Substitutions in a nanobody against a Cellulosimicrobium minor capsid protein

Target, a minor capsid protein or possibly one domain of it: MRAKQVGRAVAQQLAAAGVGTWNPDGVFTAGQTAITLKQVPPNPDRVISVTVYNVDEDPDPRSVTQAWSVQVRTRAPGIPDEVDELADDAHDALECHHTQWPEGVFVQRAHRHNFAPIGPDGNRRHERVDNYRIITAR

Starting nanobody: QVQLQESGGGLVQAGGSLRLSCAASGTIGRILYSGWYRQAPGKERELVAGIMNNGDTLYADSVKSRFTISRDNAKNTVYLQMNSLKPEDTAVYYCAADIASDDDSNYWGQGTQVTVSS

Backbone model:
Amino acid sequence: MRAKQVGRAVAQQLAAAGVGTWNPDGVFTAGQTAITLKQVPPNPDRVISVTVYNVDEDPDPRSVTQAWSVQVRTRAPGIPDEVDELADDAHDALECHHTQWPEGVFVQRAHRHNFAPIGPDGNRRHERVDNYRIITAR
Amino acid sequence: QVQLQESGGGLVQAGGSLRLSCAASGTIGRILYSGWYRQAPGKERELVAGIMNNGDTLYADSVKSRFTISRDNAKNTVYLQMNSLKPEDTAVYYCAADIASDDDSNYWGQGTQVTVSS
Repeated sequence: MRAKQVGRAVAQQLAAAGVGTWNPDGVFTAGQTAITLKQVPPNPDRVISVTVYNVDEDPDPRSVTQAWSVQVRTRAPGIPDEVDELADDAHDALECHHTQWPEGVFVQRAHRHNFAPIGPDGNRRHERVDNYRIITAR
Repeated sequence: QVQLQESGGGLVQAGGSLRLSCAASGTIGRILYSGWYRQAPGKERELVAGIMNNGDTLYADSVKSRFTISRDNAKNTVYLQMNSLKPEDTAVYYCAADIASDDDSNYWGQGTQVTVSS
């Protein structure tokens, strides 16, 4: 399985749960929560950006599992609670055991192992960084 | 089994520079992600800068262009170069690292104080 496939699976799982809008063409309206890969766009104000940055293979040759490192970066305007709610909605959509995700991706476990705010940007929008380990079967 | 040791904190005047170091020792596992975090009195701990094992970096907007995170893989050490320091940068700075393991282990240092006088 490739990082691009996993990133799309995360993005589509978030969209399927109603947390945001996944549009691979990159066009969003001001009222949408944009789900993006790797990039935090200047607009809209509400964003969930997904970065896949590592994979580990199971050393057992009979195993089809891969362990992925994924960072979810969220941004929302308003008070700090707004971004926390968005990040927690993303967590509720992603935290799982033995779940079929989009893109033909079967997830044995997805777990958020840490998170922290990263402070507001220059436009009074707050950001959160949440780090996940996602174990997939091929 | 992994220990993280911060160093390089101290008292500095506004406009000054400091370099923080975070040395990892102990067990083998690969470091997948390292982050510098800070906590001022009465505030929650926040991410300041992060570096992923593929070399990608991220920064809080409040420190962008002033702070630089870097990594020396040979020394298992992560650095935070802090330039143009402001009084609002005053905090305890912590490093953390995510280590490849079966148990999704992450580790934190004990923290180092940075005080920026006006």

Residues are numbered sequentially along each chain, not by an antibody scheme. All structures and binding effects here were computed, and none was measured.

The starting design lay across the target's strands. In CDR1, R30 hydrogen-bonded to target N54 and formed a salt bridge with target D56, while L32 and Y33 rested against target N54 and Y53, respectively. CDR2 met target Y53, N54 and Q71, and CDR3 reached target R109, H113, N114 and R133. The framework covered target A116 to I118, with L47 making a backbone hydrogen bond to target P117. Every substitution was made in the nanobody, starting from the best design so far, called the baseline.

1. The first design combined N53S, D98Y and D104E. N53 in CDR2 had hydrogen-bonded to target N54. In CDR3, D98 had contacted target H113 and N114, and D104 had formed a salt bridge with target R109. The calculation strongly disfavored the combination and gave no reliable pose. Disturbed polar pairings may have been responsible, but no single substitution could be blamed.

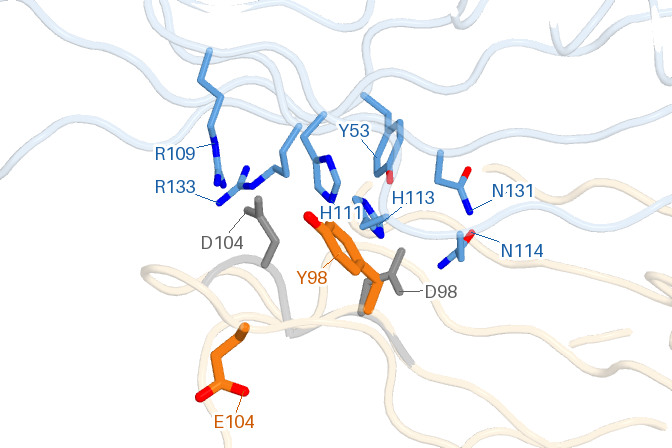
D98Y and D104E overlaid on the baseline pose near target R109, H113 and N114, with old side chains gray, new ones orange and target residues blue. Each close-up shows one of several predicted models, with close polar atoms joined by dashes; the text goes by what most predictions agree on, which may be fewer bonds.

2. L32E put an acid in place of the CDR1 leucine that lay against target N54. The design ranked far worse and could not be placed with confidence. Target D56 was nearby, so charge repulsion may have compounded the loss of nonpolar packing.

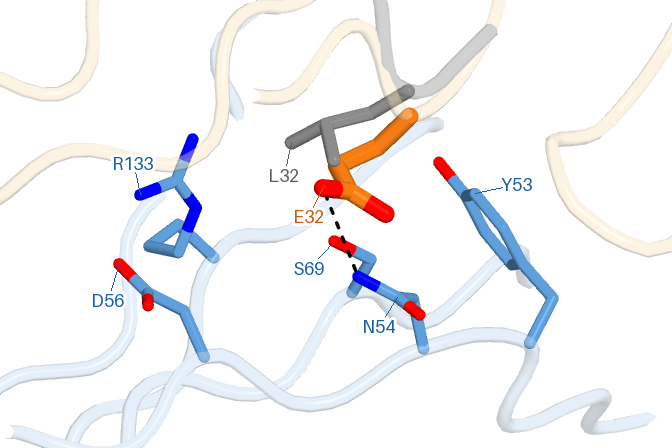
L32E beside target Y53, N54 and D56.

3. A100G removed a CDR3 methyl group that had only grazed target D56 and R133. The modelled interface improved, and this design became the baseline. G100 itself hardly met the target, but D98 gained a salt bridge to target R133, and N106 gained hydrogen bonds to target H113. Glycine's small size and flexibility probably let the loop settle.

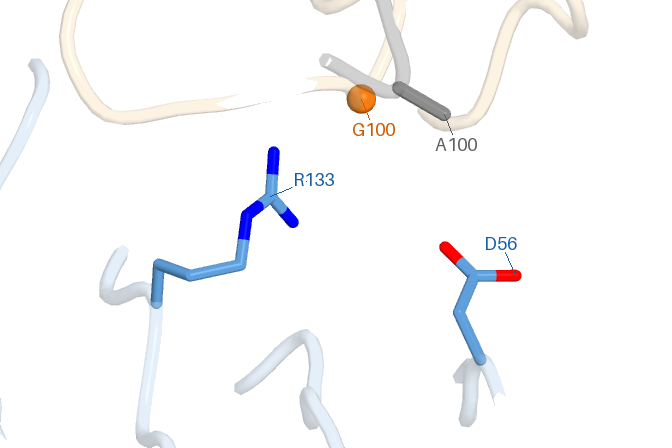
A100G with target D56 and R133.

4. Y33H exchanged the CDR1 ring resting on target Y53 for a smaller, more polar one. This was predicted to impair binding severely. Histidine still met target Y53, but R30 lost its salt bridge, and contacts from binder N53 and N106 also dropped away. The tyrosine may have helped position the surrounding loops.

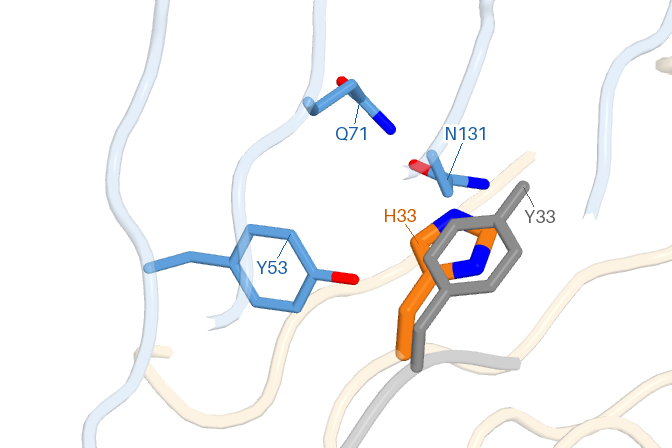
Y33H near target Y53 and Q71.

5. Y33N, D98V and N106D altered the partner of target Y53, the salt bridge to target R133 and the hydrogen bonds to target H113, respectively. The result ranked far below the baseline, with no dependable pose. Losing an aromatic ring and a charge pair together was a plausible cause.

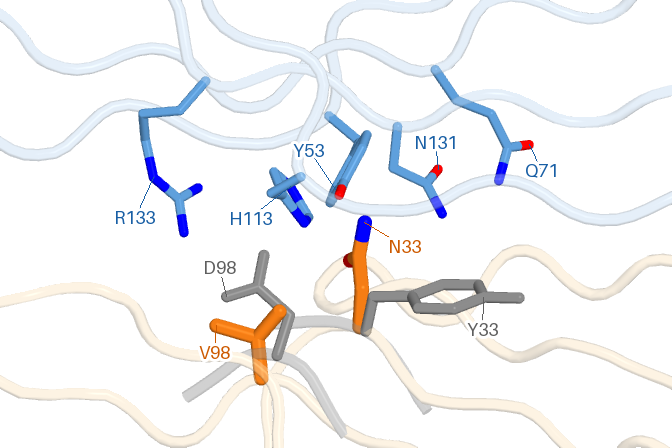
Y33N and D98V overlaid on the baseline pose near target Y53, H113 and R133.

6. L32F enlarged a side chain that now only brushed its target neighbors, including N54, D56 and R133. The calculation disfavored it heavily. Phenylalanine packed against those residues and new contacts appeared elsewhere, but D61 and N106 lost hydrogen bonds to target G122 and H113. The ring may have shifted the nanobody. With L32E, this suggested a site suited to a modest, uncharged side chain.

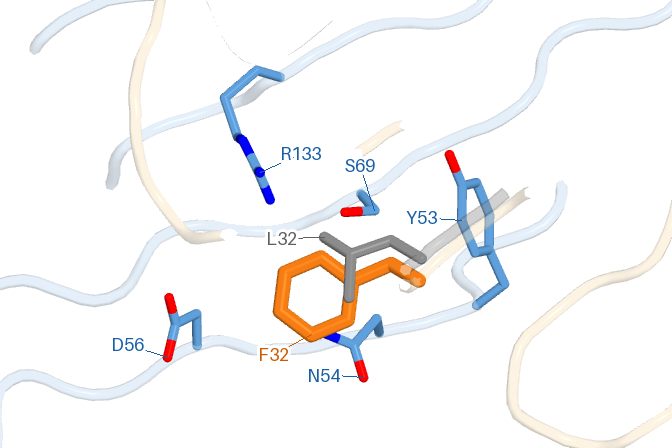
L32F among target N54, D56 and R133.

7. G100Y and D103S changed two CDR3 residues, the first barely reaching target R133 and the second making no lasting contact. The design ranked worse. Tyrosine only skimmed target D56 and R133, serine found no partner, and N106 lost a hydrogen bond to target H113. Bulk at position 100 may have undone the glycine's benefit, though D103S could also have contributed.

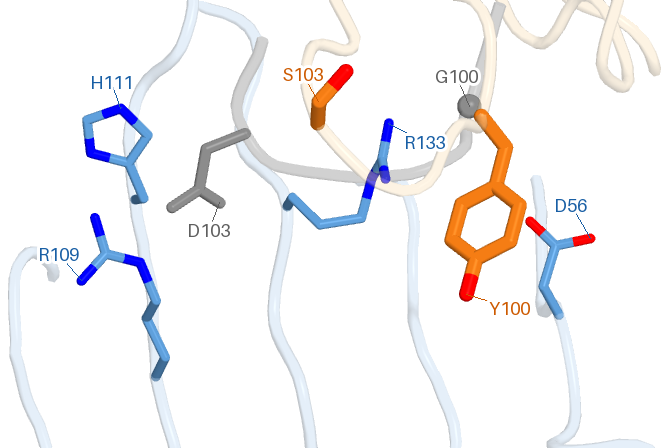
G100Y and D103S near target D56, R109 and R133.

8. N54L replaced the binder's CDR2 asparagine, which packed on target Y53, while S105R changed a CDR3 serine with no stable partner. The modelled interface deteriorated sharply. Leucine scarcely reached target Y53, arginine made no persistent contact, and binder N53 stopped packing on target N54. A looser CDR2 fit was one possible explanation.

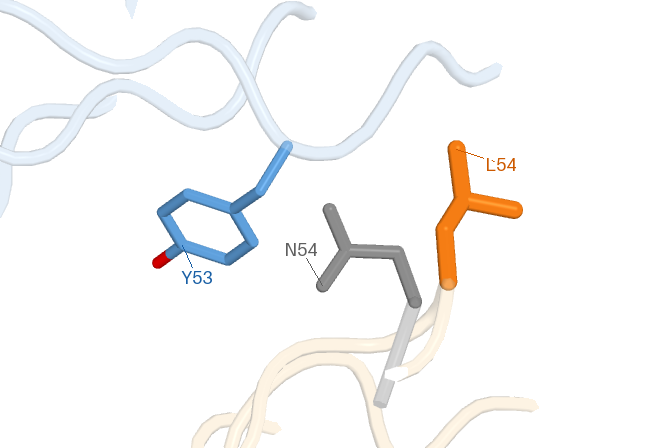
Binder N54L beside target Y53.

9. M52S shortened the CDR2 side chain that lay across target Y53 and Q71. This substitution alone was predicted to impair binding greatly, and no credible pose emerged. Serine was probably too short and polar to cover the surface that methionine had.

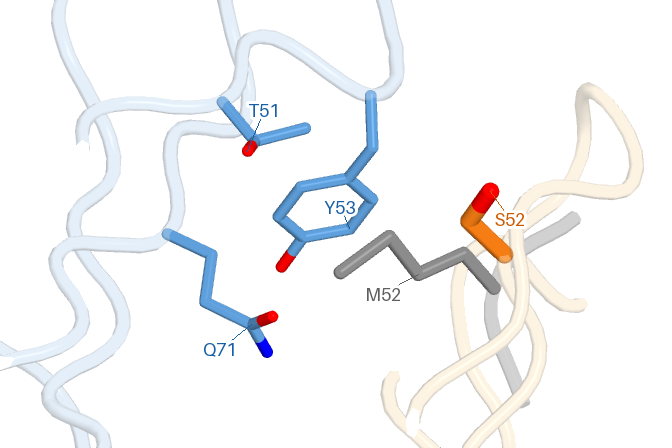
M52S facing target T51, Y53 and Q71.

10. Y59F removed a hydroxyl from a CDR2 residue just touching target I118, and S105L made an unengaged CDR3 position hydrophobic. The pair ranked much worse and left the pose uncertain. The sparse original contacts did not explain so large an effect.

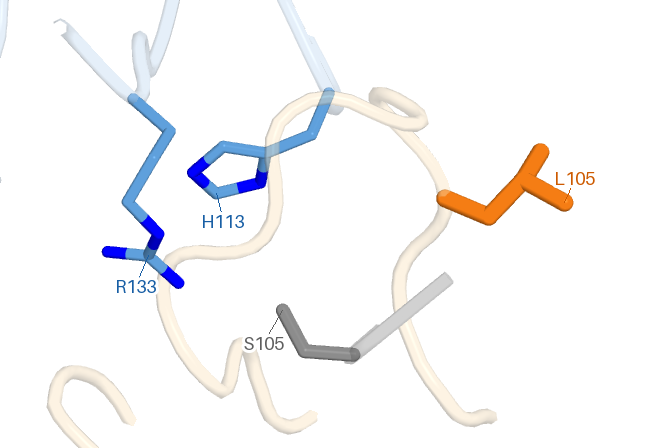
S105L overlaid on the baseline pose near target H113 and R133.

11. S105T and N106W changed adjacent CDR3 residues. S105 had no regular contact, whereas N106 hydrogen-bonded to target H113 and packed on target N114. The calculation favored the pair, which entered the baseline. Tryptophan gave up the bond to the backbone of target H113 but kept another to that residue, and spread over target H113, N114 and N131. Binder M52 and D104 also gained packing. The broad indole ring was the likelier contributor, since T105 stayed unengaged, but neither substitution was tested alone.

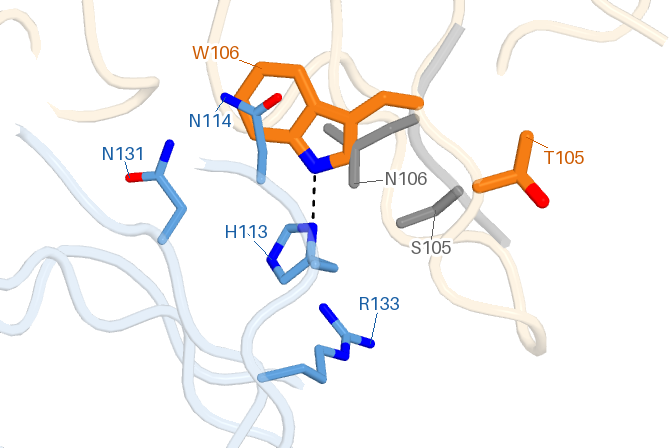
N106W and S105T with target H113, N114 and N131.

12. D98Y and D104L removed two CDR3 acids, both lying against target H113, with D104 also meeting target H111 and R133. The design fell far down the ranking and had no trustworthy pose. Bulky neutral residues may have suited this histidine- and arginine-rich patch poorly.

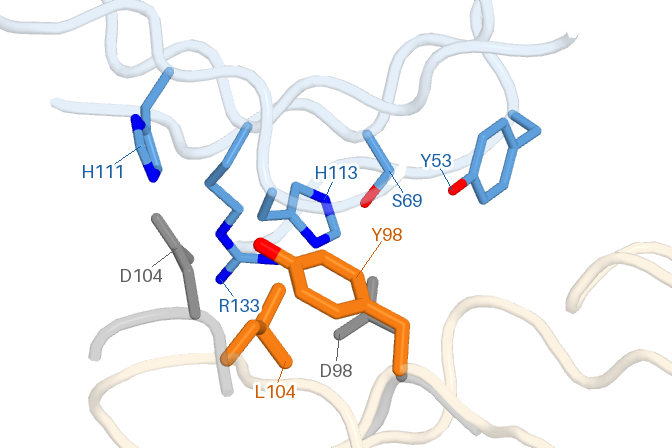
D104L and D98Y overlaid on the baseline pose near target H111, H113 and R133.

13. D104G, made alone, deleted the side chain contacting target H111, H113 and R133. The modelled interface deteriorated greatly. Glycine kept only a glancing contact with target H113, and a new hydrogen bond from the G100 backbone to target R133 did not compensate. Aspartate probably supplied useful packing, charge or loop shape.

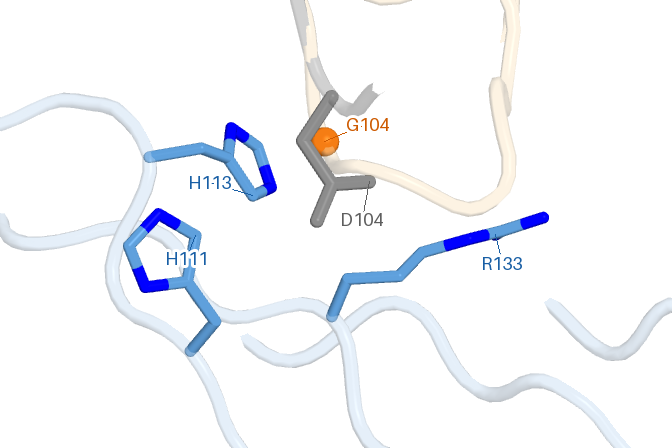
D104G near target H111, H113 and R133.

14. The next design carried R30D, N54D and Y59F. R30 had bonded to target N54 and D56, while binder N54 lightly touched target Y53, and Y59 grazed target R73 and I118. It was strongly disfavored, with no reliable placement. Turning the partner of target D56 into an acid could have replaced attraction with repulsion, although this was not isolated.

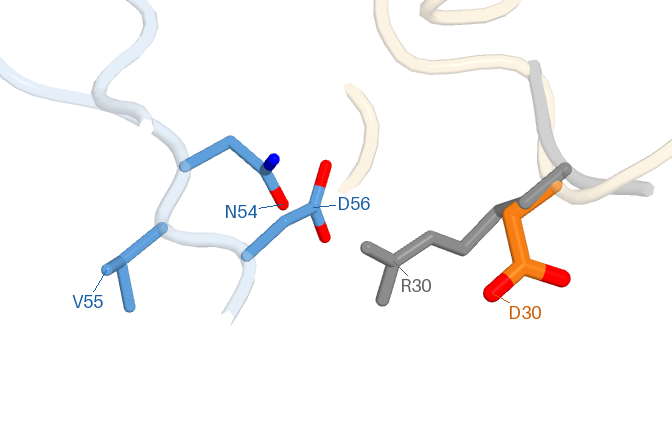
R30D overlaid on the baseline pose beside target N54 and D56.

15. R30Y, Y59L and W106N altered the salt bridge to target D56, the light contact with target R73 and I118, and the ring covering target H113, N114 and N131. Together they were predicted to impair binding markedly, and the pose was unresolved. Weakening two separate patches at once may have been too costly.

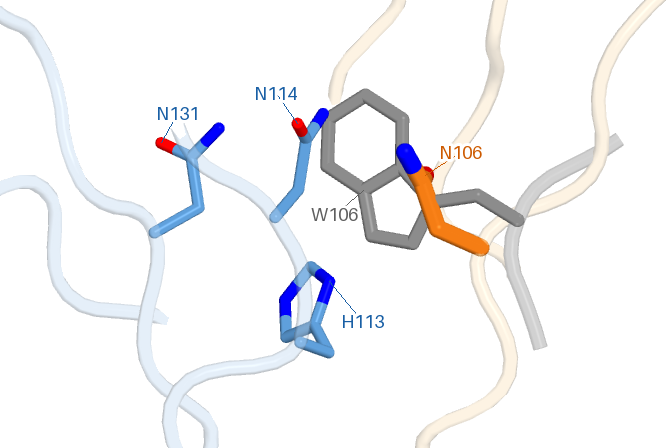
W106N with target H113, N114 and N131.

16. Y33W and D98Y enlarged the residues resting on target Y53 and H113, respectively. This design ranked far worse and yielded no convincing pose. Crowding was possible, but D98Y had appeared only in strongly disfavored combinations, so tryptophan's own effect remained unknown.

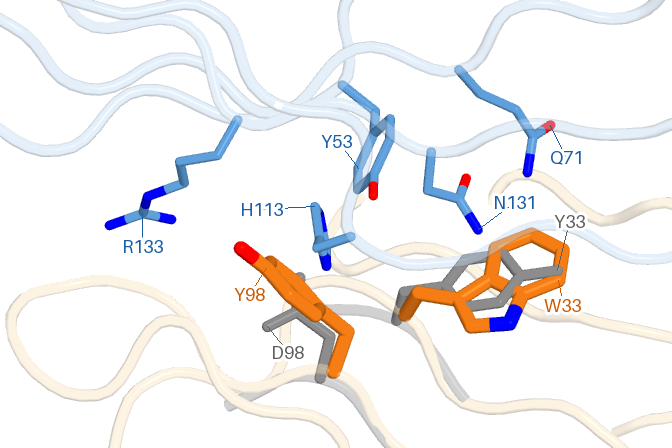
Y33W and D98Y overlaid on the baseline pose near target Y53, Q71 and H113.

17. M52F replaced the methionine covering target T51, Y53 and Q71, while I99V and T105S trimmed CDR3 residues lacking steady contacts. The combination was predicted to improve binding and became the baseline. F52 covered the same target residues, V99 remained unengaged, and S105 brushed target H113 and R133. L32 gained packing on target Y53, and Y33 gained packing and a hydrogen bond with target Q71. Binder Y37 and N53 lost hydrogen bonds, and D98 left target H113. A flat ring may have organized the patch around target Y53, though the credit could not be divided among the substitutions.

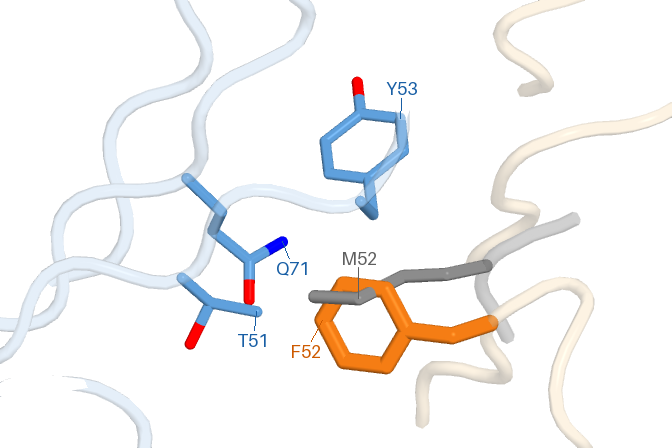
M52F against target T51, Y53 and Q71.

Design 17 was the best overall, ranking far above the start with a confidently predicted interface. It retained M52F, I99V, A100G and N106W, with position 105 back at serine.

Final nanobody: QVQLQESGGGLVQAGGSLRLSCAASGTIGRILYSGWYRQAPGKERELVAGIFNNGDTLYADSVKSRFTISRDNAKNTVYLQMNSLKPEDTAVYYCAADVGSDDDSWYWGQGTQVTVSS

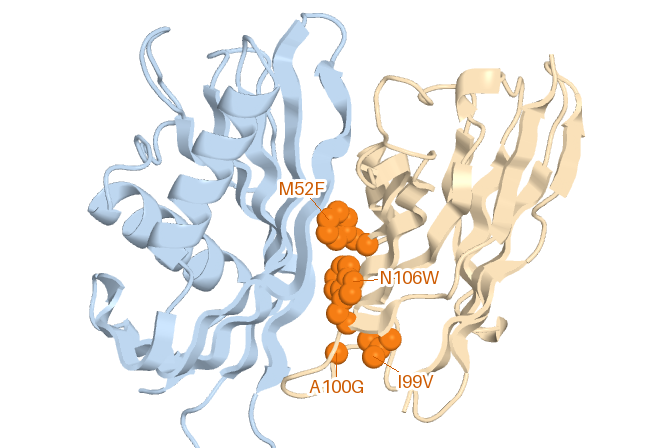
The final complex, with the target pale blue, the binder pale orange and side chains that differ from the start as orange spheres.

Against this target, the predictions favored substantial side chains over target T51, Y53 and Q71: tyrosine at binder position 33, a large hydrophobic residue at 52, and leucine alongside at 32. They were consistent with keeping binder R30 opposite target D56 and a broad ring at binder 106 over target H113, N114 and N131. In CDR3 they favored glycine at 100 and aspartate over glycine at 104, although D104 was not among the final design's main contacts. There, binder D98 hydrogen-bonded to target Y53, and the backbones of binder S101 and D102 bonded to target R133. The framework contacts around target P117 and I118, centered on binder L47, persisted but were never varied.

The calculations argued against an acid or an aromatic ring at binder position 32, histidine at 33 and a small polar residue at 52. Replacing binder R30, Y59 or D98 was also disfavored, though only ever in combination with other substitutions.